Minibinder design against an archaeal TFIIB cyclin-like domain

The target was the transcription factor TFIIB cyclin-like domain-containing protein from a Candidatus Bathyarchaeota archaeon.

Target sequence: MSELELSAECHKTAKKIIKIAEIRGLTSGRGPTGVCAAAIYAASILSEERRTQRAIAKTSQVTEVTVRNRFQELIENLDLGIKGRQSSN

Starting binder sequence: NLPKRLTLLFEFEGRLFGLVISREEAEAAVLDPDADKPFKEAFRALLASGKKELDADEMSPEIKNALVNIYKAPEDPDSSVSVEEIPQ

Predicted starting complex, target first:
């Protein structure tokens, strides 16, 4: 049984995020596995089926650092409606 | 007698932060082909030092930028990687 068990809608959302990221040039110079993992993480948040970065990193066989780095790039550059940590301004 | 939790210290906007990571995750990151080179270099140095923390501001601007990027990401509980503010 897959440890993530995400809905078909969540998978669909992740695929859309990956395609948009590719069109926007966010995947250039990045390994595809890390980008895919981050897109799944973002999609899990948007679908209200949130999984932890640890679980996604383990399933995708990348590290949590990689998931966090790629995820921050996605939310900073795409208009996904996910808030990052606020800075002092 | 190696420490199990490691820290890269960095300053941002006049505040001191630490990226706290398990030794296992840092070791995995050095080997992760998708991991950014500045992180691999920083973790390699930290692991080789035998210390539980190093000052990343003495390393490279690329490492500093990568740490700020992780700080900006939303928190994820139950992670082996966190960014914590260190009181001064």
């Amino acid at each position: 049984m897959s440890e993530l068990e995400l809905s078909a809608e969540c998978h669909k959302t992740a695929k859309k995020i990956i395609k948009i990221a590719e069109i926007r040039g966010l995947t250039s110079g990045r390994g595809p596995t890390g980008v895919c993992a981050a897109a799944i993480y973002a999609a899990s948040i948007l679908s209200e089926e949130r999984r932890t970065q640890r679980a996604i990193a383990k399933t995708s066989q990348v590290t949590e650092v990689t998931v966090r780095n790629r995820f921050q790039e996605l939310i900073e550059n795409l208009d996904l409606g996910i808030k990052g940590r606020q800075s002092s301004n | 007698n190696l420490p199990k939790r490691l820290t890269l210290l960095f300053e941002f906007e006049g505040r001191l932060f630490g990226l706290v990571i398990s030794r296992e995750e840092a070791e995995a990151a050095v080997l992760d082909p998708d991991a950014d080179k500045p992180f691999k270099e920083a973790f390699r140095a930290l692991l080789a030092s035998g210390k539980k923390e190093l000052d990343a501001d003495e390393m490279s601007p690329e490492i500093k930028n990568a740490l700020v990027n992780i700080y900006k990401a939303p928190e994820d509980p139950d992670s082996s990687v966190s960014v914590e503010e260190i009181p001064q």

All structures and outcomes described here were computed, and none was measured by experiment.

Step 1. Val81→Tyr changed a binder strand residue that packed against target Val65 and Arg68 and hydrogen-bonded to Arg68 through its backbone. In this variant, the predicted association was far weaker than in the starting design, which remained the working design. Tyrosine reached target Gln53, but binder Glu25 and Phe43 lost packing, suggesting that the large ring pushed neighboring contacts apart.

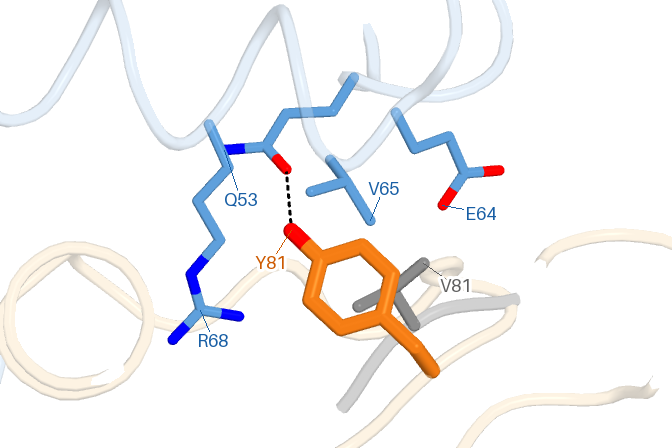
Val81→Tyr near target Gln53, Glu64, Val65 and Arg68, with the old side chain gray, the new one orange and target residues blue. In every panel, a dashed line is a polar contact in that particular model; the description keeps to bonds found in a majority of the models.

Step 2. Lys52→Ala + Ile70→Leu altered a binder loop residue with no steady target contact and a third-helix residue lying against target Arg68 and Asn69. The complex was predicted to form more readily, and this became the working design. Ala52 made no steady contact, Leu70 kept Arg68, and binder Val81 gained a backbone hydrogen bond to target Glu64. Leucine may have fitted better, but neither edit was tested alone.

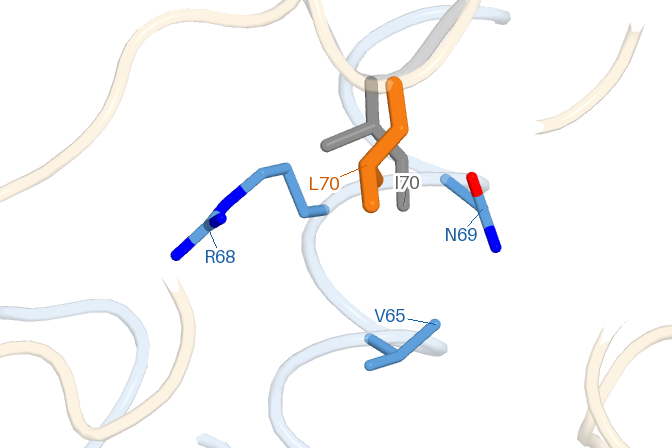
Ile70→Leu beside target Val65, Arg68 and Asn69.

Step 3. Asn69→Asp + Val81→Ile changed a binder helix residue that grazed target Gln72 and the valine resting on target Glu64 and Val65. The modelled binder held on more loosely than the working design, and the pair was dropped. Asp69 remained peripheral, while Ile81 added packing on target Arg68 but lost the hydrogen bond to Glu64. Either the added bulk or the new charge could have been responsible.

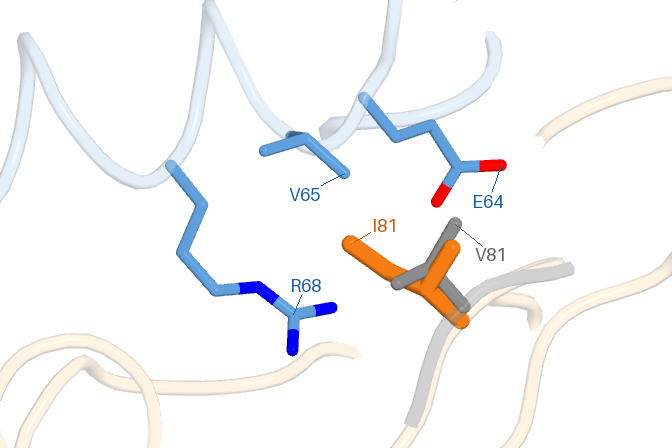
Val81→Ile beside target Glu64, Val65 and Arg68.

Step 4. Asn69→Tyr + Ser79→His replaced the same peripheral asparagine and a binder loop serine hydrogen-bonded to target Glu64 and Arg68. Predicted affinity declined from the working design, so neither edit was kept. Tyr69 lay against target Gln72, Glu73 and Glu76, hydrogen-bonding to the last, but His79 lost both serine bonds. That loss may have outweighed the tyrosine's new contacts.

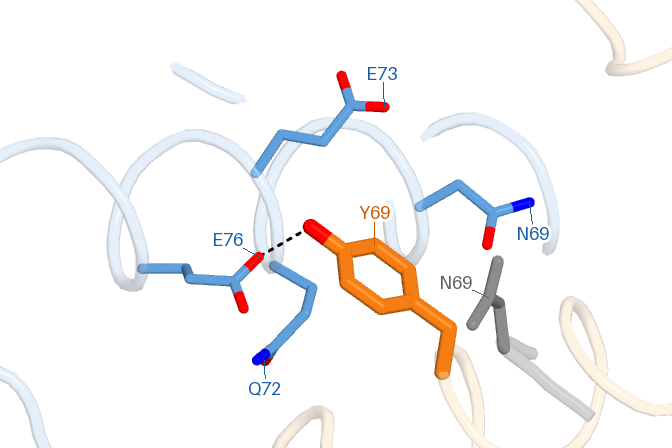
Asn69→Tyr beside target Asn69, Gln72, Glu73 and Glu76.

Step 5. Glu75→Gln removed the charge from a binder loop residue salt-bridged to target Arg68. It yielded a binder expected to grip about as firmly as the working design, which stayed unchanged. Glutamine hydrogen-bonded to the same arginine, suggesting that a neutral polar partner was enough here.

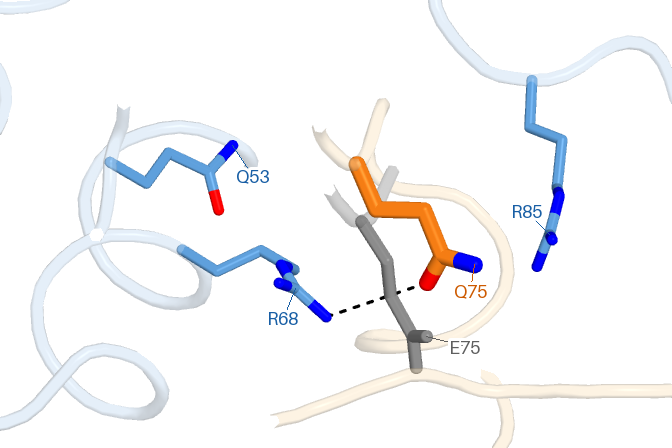
Glu75→Gln among target Gln53, Arg68 and Arg85.

Step 6. Asn69→Thr + Pro74→Lys changed the binder asparagine near target Gln72 and a loop proline that packed on target Phe71 and Ile75. According to the prediction, the variant bound worse than the working design and was set aside. Thr69 had no steady contact. Lys74 kept a backbone hydrogen bond to target Gln53, but gave up the hydrophobic packing and brought positive charge near target Arg50. Both were plausible costs, though the threonine's share was unknown.

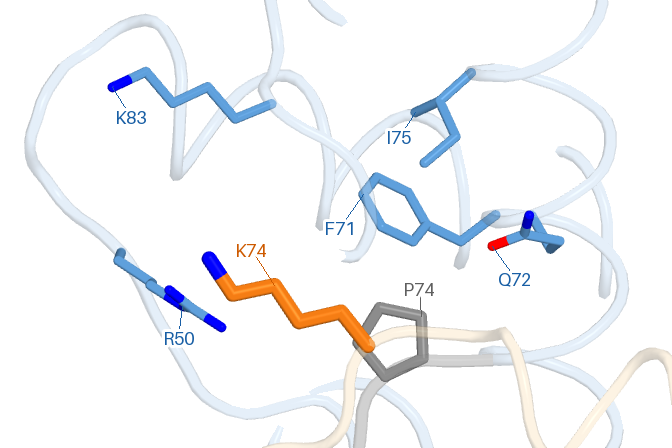
Pro74→Lys near target Arg50, Phe71, Gln72, Ile75 and Lys83.

Step 7. Pro74→Ile replaced that proline alone, at its seat on target Phe71 and Ile75. The computed interaction was far weaker than in the working design, and proline stayed. Isoleucine still touched Phe71 but exchanged Ile75 for target Lys83 and Gly84. Hydrophobicity alone seemed insufficient: proline's compact ring, which restricts the backbone, probably shaped the loop to fit.

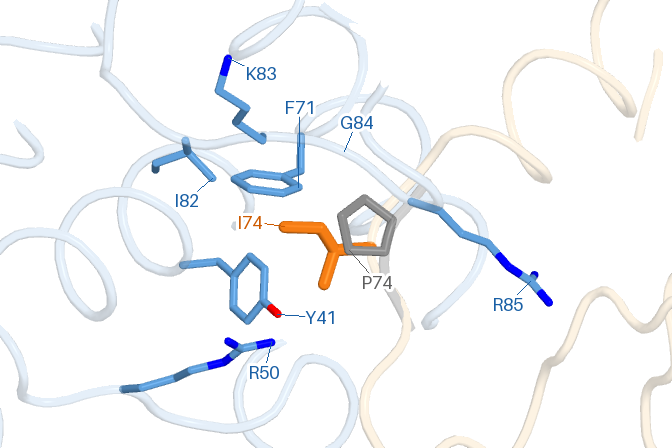
Pro74→Ile near target Tyr41, Arg50, Phe71, Lys83 and Gly84.

Step 8. Phe43→Leu shrank a residue in the binder's second helix that packed on target Val65. Upon this edit, the modelled complex formed less readily, so the working design stood. Leucine made no steady target contact, and although binder Leu70 now touched Val65, the aromatic ring's reach was apparently needed to cover it well.

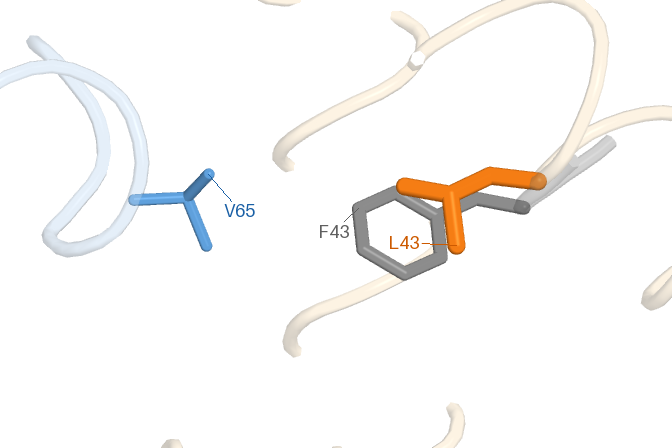
Phe43→Leu beside target Val65.

Step 9. Glu25→Tyr + Asp32→Glu changed two binder residues: a first-helix glutamate hydrogen-bonded to the backbone of target Glu64, and a loop aspartate hydrogen-bonded to target Thr63 and Thr66. Afterward, the binder was predicted to hold on far more loosely than the working design, and both edits were discarded. No reliable pose emerged, so new contacts could not be read. Either larger side chain might have disrupted these closely spaced hydrogen bonds.

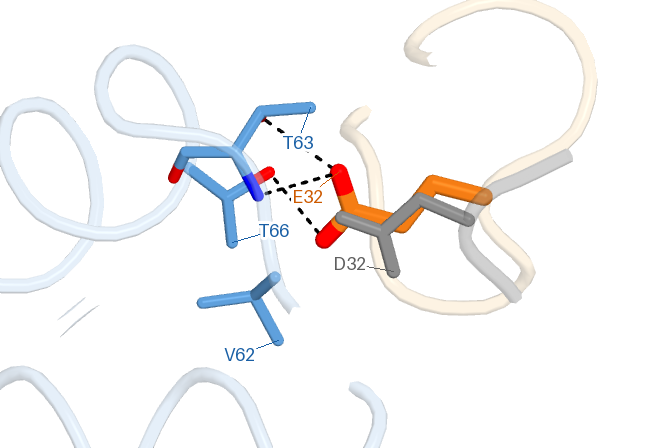
Asp32→Glu with target Val62, Thr63 and Thr66.

Step 10. Ala29→Thr enlarged a residue in the binder's first helix that only brushed target Thr63. Computed affinity showed no real departure from the working design, and the edit was not adopted. Threonine reached target Val65, while binder Val81 lost its hydrogen bond to target Glu64. There seemed to be room for a branched side chain, but this partly polar one brought no net gain.

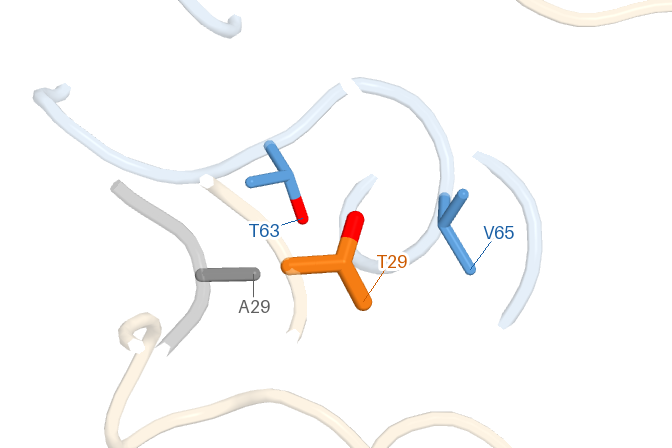
Ala29→Thr beside target Thr63 and Val65.

Step 11. Phe43→Leu + Val81→Arg replaced two binder residues that both packed on target Val65. The pair yielded a binder predicted to grip far less firmly than the working design, and was rejected. Neither new residue made steady target contact, and binder Ser79 lost its hydrogen bond to target Arg68. The decline exceeded that of Phe43→Leu alone, suggesting that a long, charged side chain at 81 added to the cost.

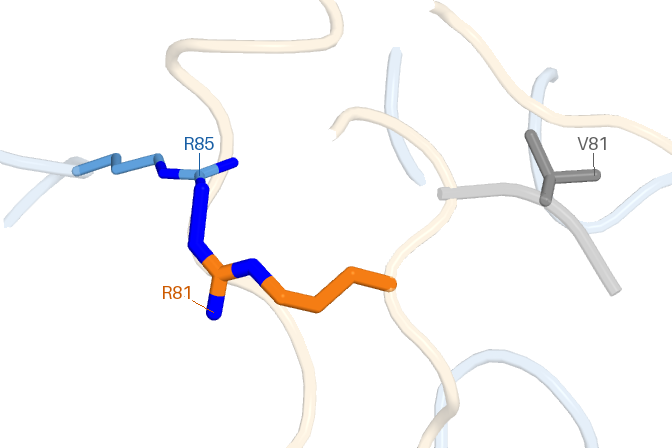
Val81→Arg with target Arg85, the old binder laid onto the new pose.

Step 12. Ala29→His + Ser79→Asn changed the binder alanine near target Thr63 and the serine bonded to target Glu64 and Arg68. By the prediction, this variant bound far worse than the working design and went no further. Its placement was too uncertain to assign contacts. Crowding by histidine and loss of the serine's bonds were possible causes that could not be separated.

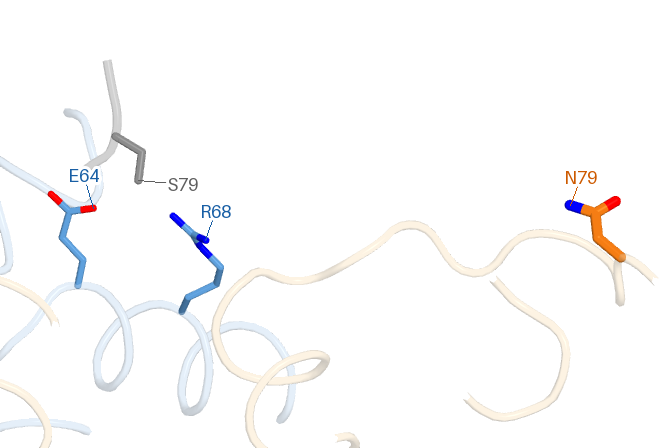
Ser79→Asn near target Glu64 and Arg68, the variant laid onto the earlier design's pose.

Step 13. Ala35→Val + Ala73→Ser altered two binder loop alanines, the first just reaching target Thr66 and the second packed on target Arg68 and Gln72. The predicted association was weaker than in the working design, which was retained. Val35 packed on target Val65 and Thr66, but Ser73 made only glancing contacts, and binder Asp34 lost its hydrogen bond to target Thr33. Either edit may have unsettled its loop.

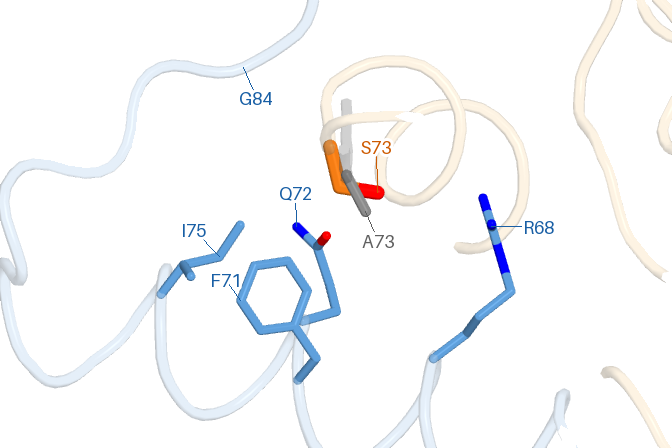
Ala73→Ser near target Arg68, Phe71, Gln72, Ile75 and Gly84, the old binder laid onto the new pose.

Step 14. Glu75→Lys + Ser79→Gln replaced two binder partners of target Arg68, the serine also bonding to target Glu64. The complex was computed to form far less readily, and the pair was dropped. Lys75 lost the salt bridge and sat near target Arg85, while Gln79 kept only the Arg68 bond. Since neutral glutamine had been tolerated at 75, charge repulsion was a plausible cause, though the edit at 79 may also have contributed.

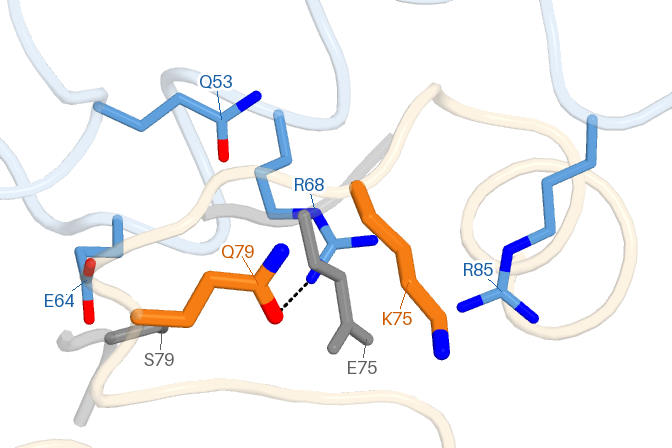
Glu75→Lys + Ser79→Gln among target Gln53, Glu64, Arg68 and Arg85.

Step 15. Ala29→Val again changed the binder alanine at the edge of target Thr63. After this edit, the modelled binder held on more tightly and became the working design. Valine packed on both target Thr63 and Val65, and binder Glu25 gained packing and a hydrogen bond to the Val65 backbone. Valine resembles threonine in shape but has a methyl in place of the hydroxyl, so fully nonpolar packing probably made the difference.

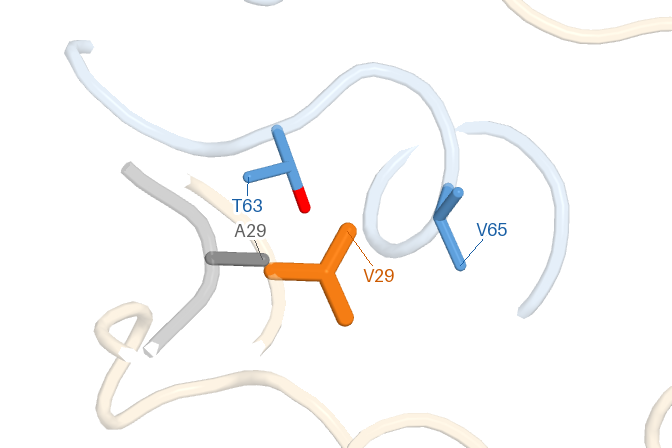
Ala29→Val beside target Thr63 and Val65.

Step 16. Asp34→Trp replaced a binder loop aspartate hydrogen-bonded to the backbone of target Thr33 and Gly34. Predicted affinity fell below that of the working design, and aspartate stayed. Tryptophan lay against target Arg30, Gly31 and Pro32, but both bonds vanished, as did binder Asp32's contacts with target Thr63. The aspartate probably capped exposed backbone NH groups at the start of a target helix, which an indole cannot do.

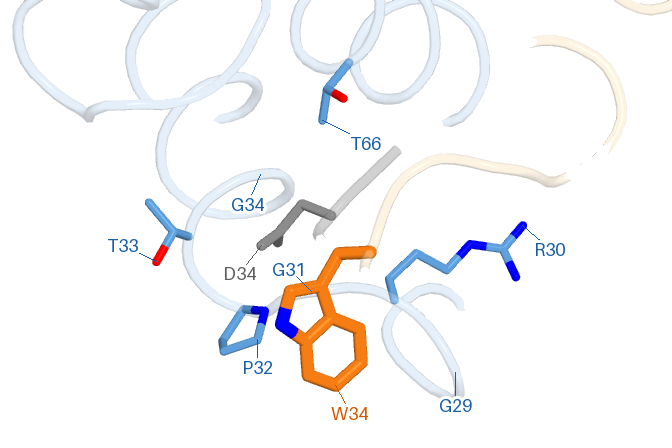
Asp34→Trp near target Arg30, Gly31, Pro32, Thr33 and Gly34.

Step 17. Glu84→Tyr replaced a binder strand residue salt-bridged to target Arg85. It yielded a binder expected to grip about as firmly as the working design, and was not carried forward. Tyrosine only skimmed Arg85, while binder Tyr71 gained a backbone hydrogen bond to it. The salt bridge therefore appeared dispensable.

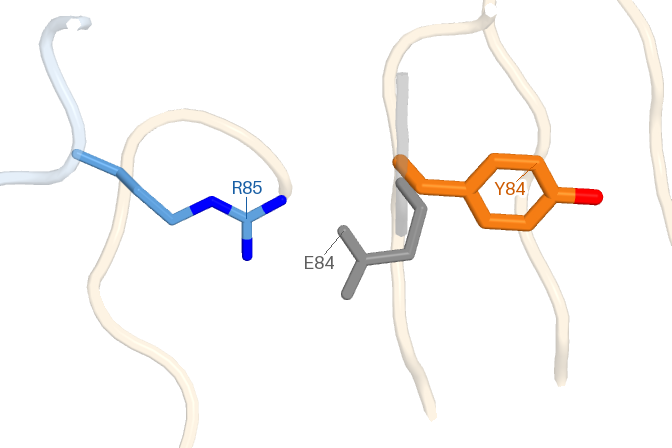
Glu84→Tyr beside target Arg85.

The best design overall came from step 15 and carried Ala29→Val + Lys52→Ala + Ile70→Leu. It had a confidently modelled interface and was predicted to bind far better than the starting design.

Final binder sequence: NLPKRLTLLFEFEGRLFGLVISREEAEAVVLDPDADKPFKEAFRALLASGKAELDADEMSPEIKNALVNLYKAPEDPDSSVSVEEIPQ

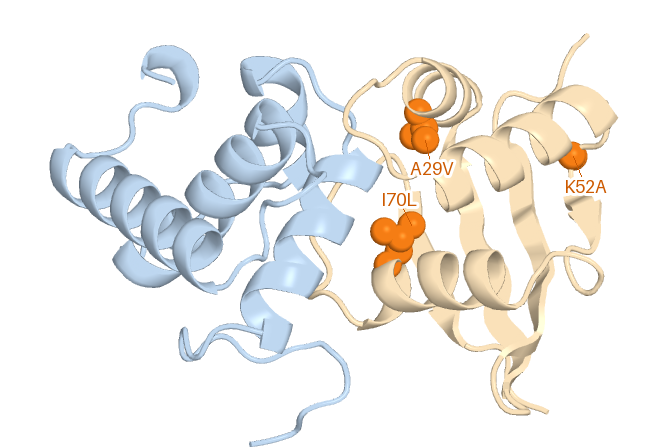
The final complex, with the target pale blue, the binder pale orange and side chains that differ from the start as orange spheres.

The predictions favored close nonpolar packing around target Val65, supplied by binder Val29, Phe39, Phe43, Leu70 and Val81. Size mattered, with valine preferred at 29 and 81 and the aromatic ring at 43. Beside target Phe71, they favored proline at binder position 74.

Around this core, the predictions favored short polar side chains: binder Asp34 against the backbone of target Thr33 and Gly34, and probably Asp32 at target Thr63 and Thr66 and Ser79 at target Glu64 and Arg68, although those two were changed only alongside other edits. Binder Asp36, Asp76 and Asp78 paired with target Arg70, Arg50 and Arg54, respectively, but were never varied. Binder Glu75 and Glu84 could each lose their charge at little predicted cost.

The predictions argued against bulk at binder positions 34 and 81, a smaller residue at 43, replacing Pro74 and, less certainly, positive charge in the loop facing the target's arginines.